# Substitutions in a minibinder against an Enterococcus gilvus ClpX-type ZB domain protein

The target was a ClpX-type ZB domain-containing protein from Enterococcus gilvus.

Target sequence: MNQHAINYETLKHLSYIRFGYKIGRGWYAILITAEKELSDLGHSIRNVKRVDGALIISIERKSEDMSSEVQQILYKAELASEMTCEWCGSYSVAQTMVDNETYTICEDCQDSCESLAGIEKRILLQKIHDLERMNYFMRNELTVQKVKSEHYKMGLEQYKMRSEKLCKQLRKNGRKPSLFSDEMKQ

Starting binder: MEEFFKKRRKMRKKDSKLNKNYMEKLDKAKDKETKKKILKEAIELAEKQAPGYARQYKKLLKKI

All structures and binding effects described here were predicted by computation and are not experimental findings.

## R8Q

When R8Q was introduced into the starting binder, predicted binding declined sharply. R8, in the binder's first helix, had rested against target L79 and formed a salt bridge with E82. Glutamine is shorter and uncharged, but the variant could not be placed reliably on the target, so the cause remained uncertain. The starting binder remained the working design.

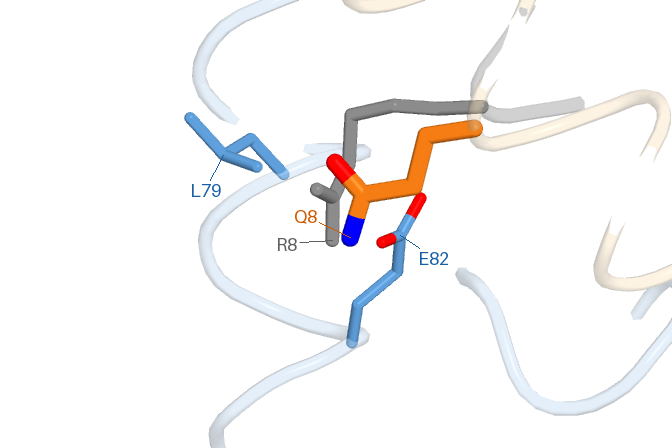
R8Q overlaid on the earlier design's pose near target L79 and E82, with the old side chain gray, the new one orange and target residues blue. Throughout, dashed lines are the polar contacts of just the one model drawn; the text goes by what most predictions agree on, which may be fewer bonds.

## N19D

The N19D variant showed greatly diminished predicted binding. Binder N19, further along helix 1, had lain against target M97, and the variant yielded no dependable binding geometry. A negative charge may have been costly beside this nonpolar side chain. The substitution was dropped.

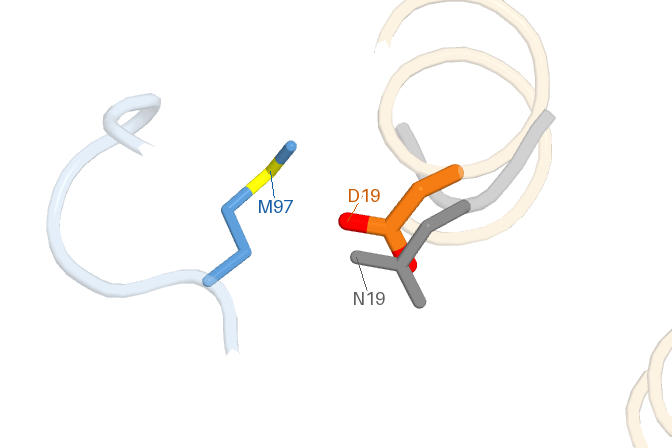
N19D beside target M97.

## N19A

The predicted verdict for N19A was a large improvement. Alanine kept the contact with target M97, which binder M23 and Y53 now also touched, and Y53 gained a backbone hydrogen bond with target Q95. Together with the aspartate result, this suggested that a small nonpolar residue let the binder settle more closely around the methionine. The variant became the working design.

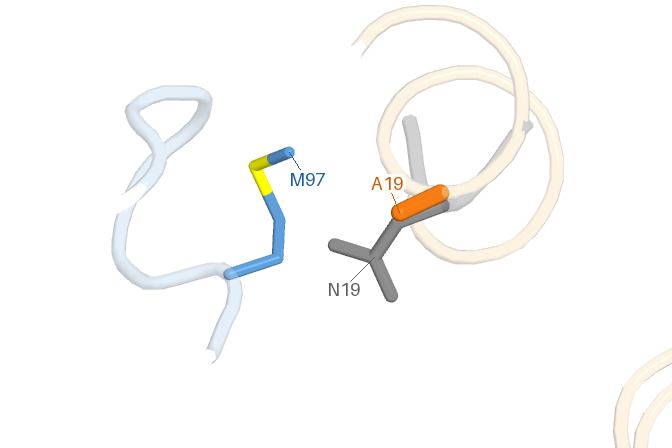
N19A beside target M97.

## R9K

With R9K in place, the binder was predicted to underperform the working design by a wide margin. Binder R9, in helix 1, had packed against target E78 and formed a salt bridge with it, whereas the variant had no reliable placement. Lysine retains the charge, so arginine's reach or its broad, hydrogen-bonding guanidinium group may have mattered. R9 was kept.

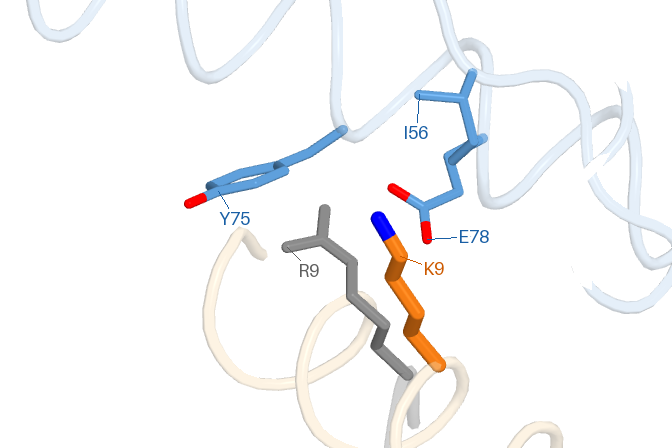
R9K overlaid on the earlier design's pose near target I56, Y75 and E78.

## K13R/E24N

Taken together, K13R/E24N appeared neutral for predicted binding. Before and after substitution, these helix 1 positions only grazed the target, 13 at D52 and 24 at N100. Binder R12 gained a hydrogen bond to the backbone of target D52 without evident benefit. Neither substitution was carried forward.

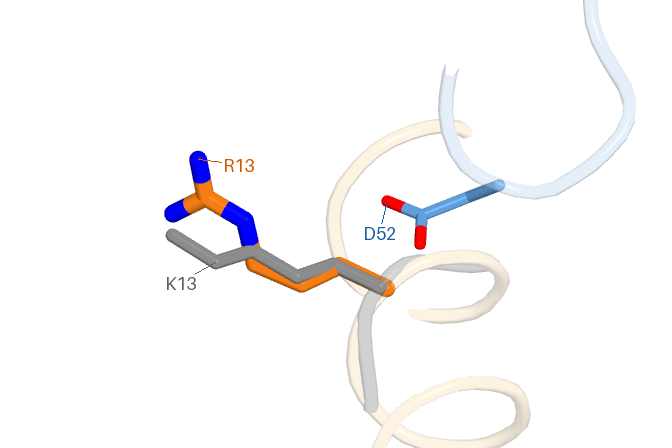
K13R near target D52.

## D15N/K20R/K59R

When D15N/K20R/K59R was introduced, predicted binding improved. Binder position 15, in helix 1, made no lasting target contact with either side chain. Nearby, R20 kept the lysine's packing against target M97 and N100 and added a hydrogen bond to the N100 backbone. In helix 3, R59 retained the salt bridge with target D111 and added a hydrogen bond to the Q110 backbone.

The backbone bond with target Q95 shifted from binder Y53 to G52, and Y53 lost its packing against target T96 and M97. Arginine's extra hydrogen-bond donors offered a plausible explanation for the gain, although no substitution was tested alone. All three entered the working design.

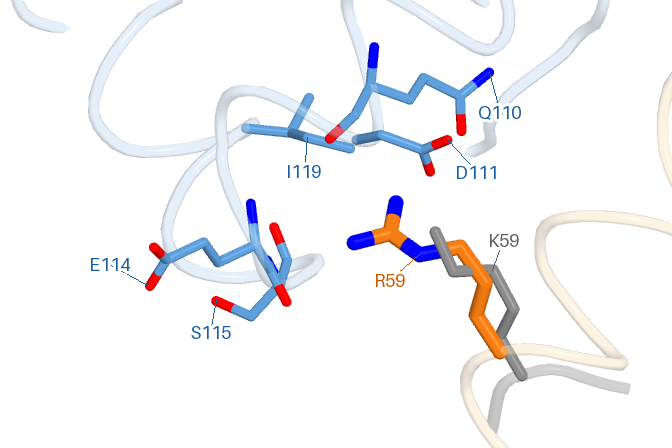
K59R among target Q110, D111, E114, S115 and I119.

## K13N

The K13N variant showed diminished predicted binding. Asparagine formed a hydrogen bond with target D52, which the lysine had scarcely reached. Binder Y53 also regained its contacts with target T96 and M97 and took over the Q95 backbone bond from G52. These contacts did not explain the decline. Since arginine had been tolerated here, a positive charge near the target aspartate may have been useful. K13 was kept.

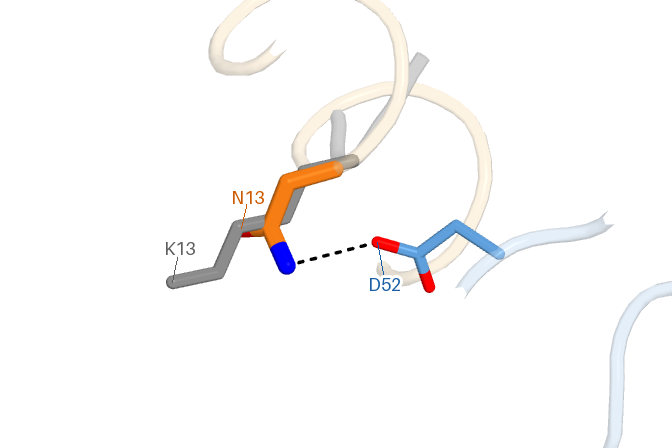
K13N near target D52.

## R8V

The predicted verdict for R8V was essentially no change. Valine lost the salt bridge with target E82 and only brushed L79. Binder R9 and R12 stopped packing against target E78, and A19 against M97. In possible compensation, binder R55 and Q56 met target A94, and R55 hydrogen-bonded to the V93 backbone.

The salt bridge at position 8 therefore seemed dispensable, and its loss alone could not account for the R8Q result. The working design retained R8.

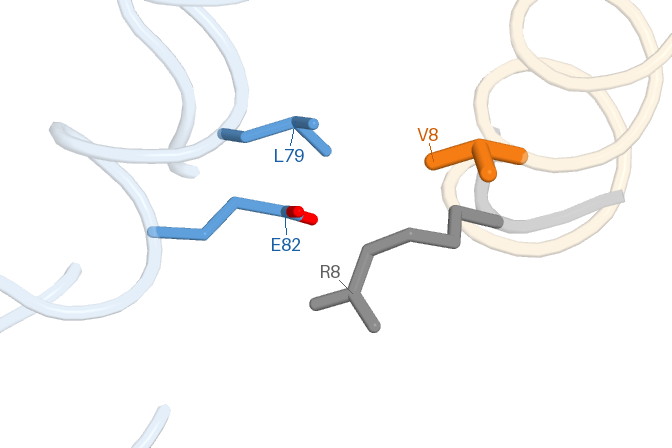
R8V near target L79 and E82.

## M1A/R9F/R12H

With M1A/R9F/R12H in place, the binder was predicted to fall far short of the working design. Its N-terminal M1 had touched target Q72, and R9 had paired with E78. Binder R12, also in helix 1, had formed salt bridges with target E78 and E82 while contacting D52 and A54. No credible complex emerged for the variant. Removing two arginines from an acidic surface was a likely cause, but the individual effects were unresolved. The set was discarded.

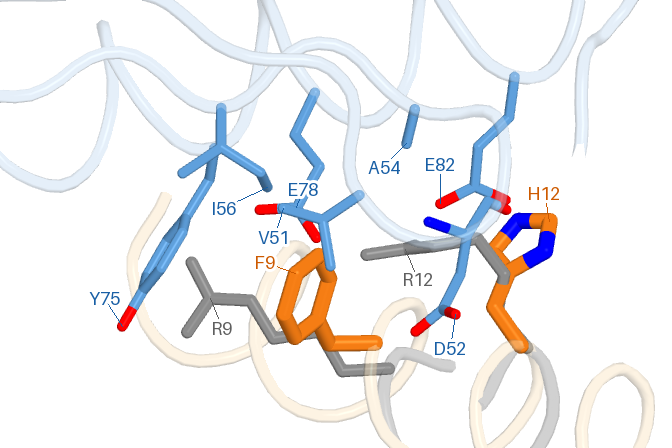
R12H and R9F overlaid on the earlier design's pose near target V51, D52, A54, I56, Y75, E78 and E82.

## S16E/A19S

As a pair, S16E/A19S appeared to disfavor predicted binding strongly. Binder S16, in helix 1, had hydrogen-bonded to target D52 and T102. Glutamate kept a bond to T102 and touched M97, but brought a negative charge close to D52. S19 still contacted target M97, though with a polar hydroxyl. Binder R12 lost its packing against target E78, and R55 its salt bridge with E107. Charge repulsion and added polarity beside the methionine could both have contributed. Neither substitution was retained.

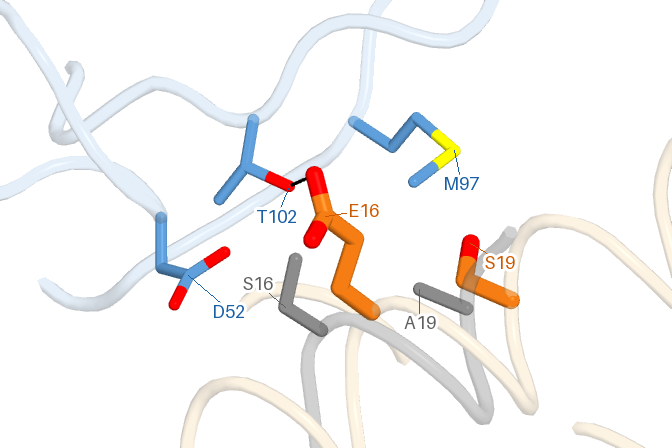
S16E and A19S near target D52, M97 and T102.

## F5M/R55Y

When F5M/R55Y was introduced, modelled binding improved. In helix 1, methionine preserved the phenylalanine's contacts with target Y75 and L79 and also reached E78, while binder F4 gained contact with L79. In helix 3, tyrosine gave up the arginine's salt bridge with target E107, but lay against E107, Q110 and D111 and hydrogen-bonded to D111. Broader packing by the flexible methionine, the aromatic ring or both may have outweighed the lost charge pair. Both joined the working design.

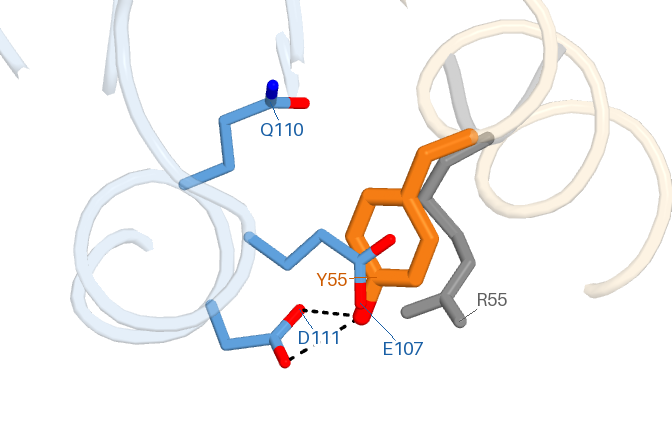
R55Y against target E107, Q110 and D111.

## G52D

The G52D variant showed weaker predicted binding. Binder position 52, in helix 3, kept its backbone hydrogen bond with target Q95, and the only contact lost was the distant one between binder R8 and target L79. The contacts offered little explanation, though a side chain may have been awkward where the two backbones met. Glycine was kept.

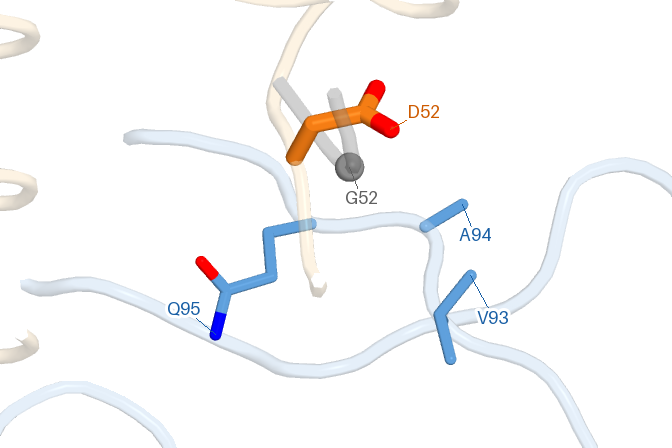
Binder G52D near target V93, A94 and Q95.

## R8W/R9H/G52Q

The predicted verdict for R8W/R9H/G52Q was a decline. Binder W8 and H9 preserved the arginines' packing, but hydrogen bonds replaced the salt bridges with target E82 and E78, respectively. Binder Q52 kept the Q95 backbone bond and packed against target A94 and Q95.

Binder R12 gained contact with target D52, but it and M5 stopped packing against E78, and A19 lost M97. The outcome was consistent with earlier sensitivity at binder positions 9 and 52, without isolating either. The working design was unchanged.

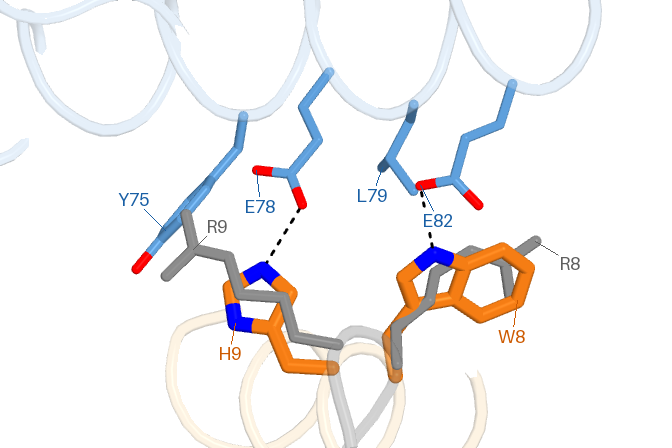
R8W and R9H near target Y75, E78, L79 and E82.

## K10E/K13R/E24N

With K10E/K13R/E24N in place, the binder was predicted to roughly match the working design. Binder position 10, in helix 1, had no persistent target contact with either charge. R13, like the lysine, only skimmed target D52, and N24 made a marginal new contact with N100. These peripheral positions evidently tolerated the substitutions, which were not adopted.

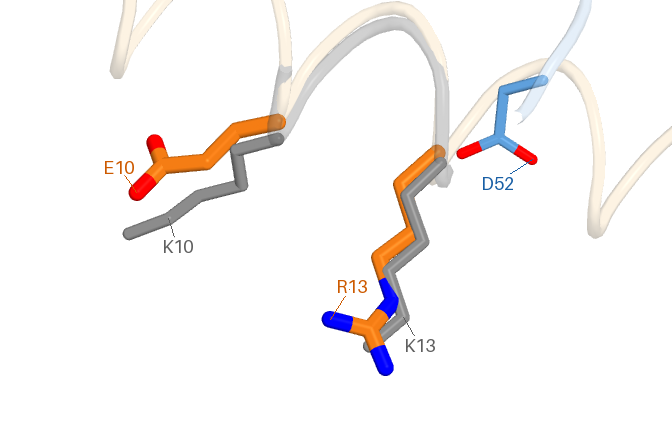
K13R and K10E, with target D52.

## M5F/Y53K

Taken together, M5F/Y53K appeared to disfavor predicted binding. The restored phenylalanine contacted target Y75 and L79 but no longer E78, and binder F4 lost L79. In helix 3, lysine preserved the tyrosine's contact with target Q95 and hydrogen bond to T102, but not its packing against T102. Binder Q56 gained contact with target M97 as R20 lost it. Reduced packing at either substituted position could have explained the decline, and neither substitution was kept.

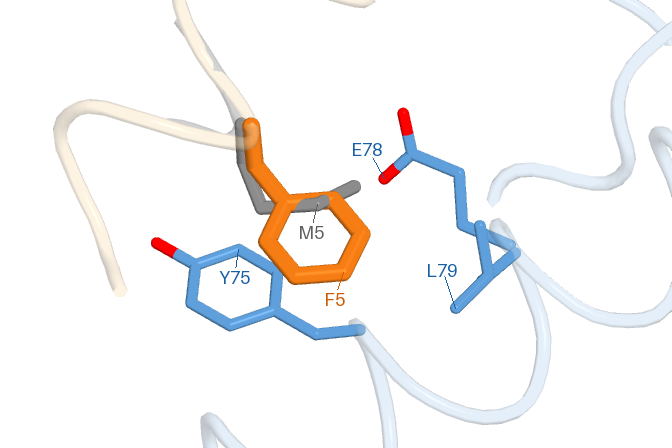
M5F near target Y75, E78 and L79.

## Final design and target preferences

The best design carried F5M/D15N/N19A/K20R/R55Y/K59R. It was predicted to bind far better than the starting binder, with a confidently modelled interface.

Final binder: MEEFMKKRRKMRKKNSKLARNYMEKLDKAKDKETKKKILKEAIELAEKQAPGYAYQYKRLLKKI

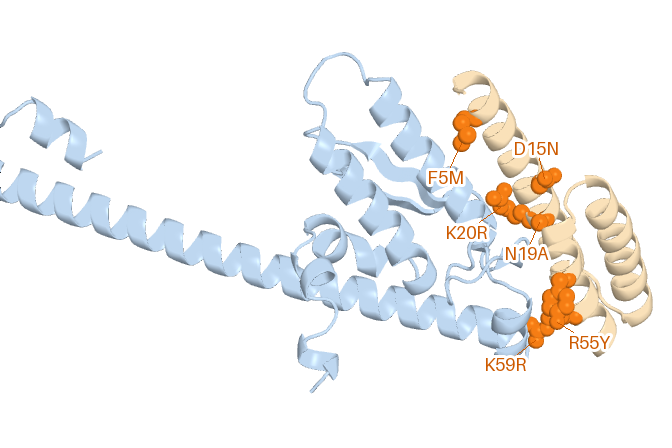
The final complex, with the target pale blue, the binder pale orange and side chains that differ from the start shown as orange spheres.

Along the target helix bearing Y75, E78, L79 and E82, the predictions favored nonpolar packing from binder F4 and M5 alongside arginines at 9 and 12, although R12 was never changed alone. Binder position 8 accepted arginine or valine, but not glutamine.

Around target M97, the clearest predicted preference was for a small nonpolar residue, alanine, at binder position 19, flanked by R20 and M23. The favored designs kept a small, neutral hydrogen-bonding serine at 16, facing target D52 and T102. They also kept G52 against the target Q95 backbone and an aromatic Y53 against Q95 and T102.

Along target E107, Q110 and D111, the predictions favored binder Y55 for packing and hydrogen bonding, and R59 for charge pairing and backbone bonds. Like M5 and R20, both were supported only in combination with other substitutions.

The predictions argued against lysine at binder position 9, asparagine at 13, aspartate at 19 or 52 and, less directly, glutamate at 16. An added hydrogen bond or a conserved charge did not by itself ensure that predicted binding would hold.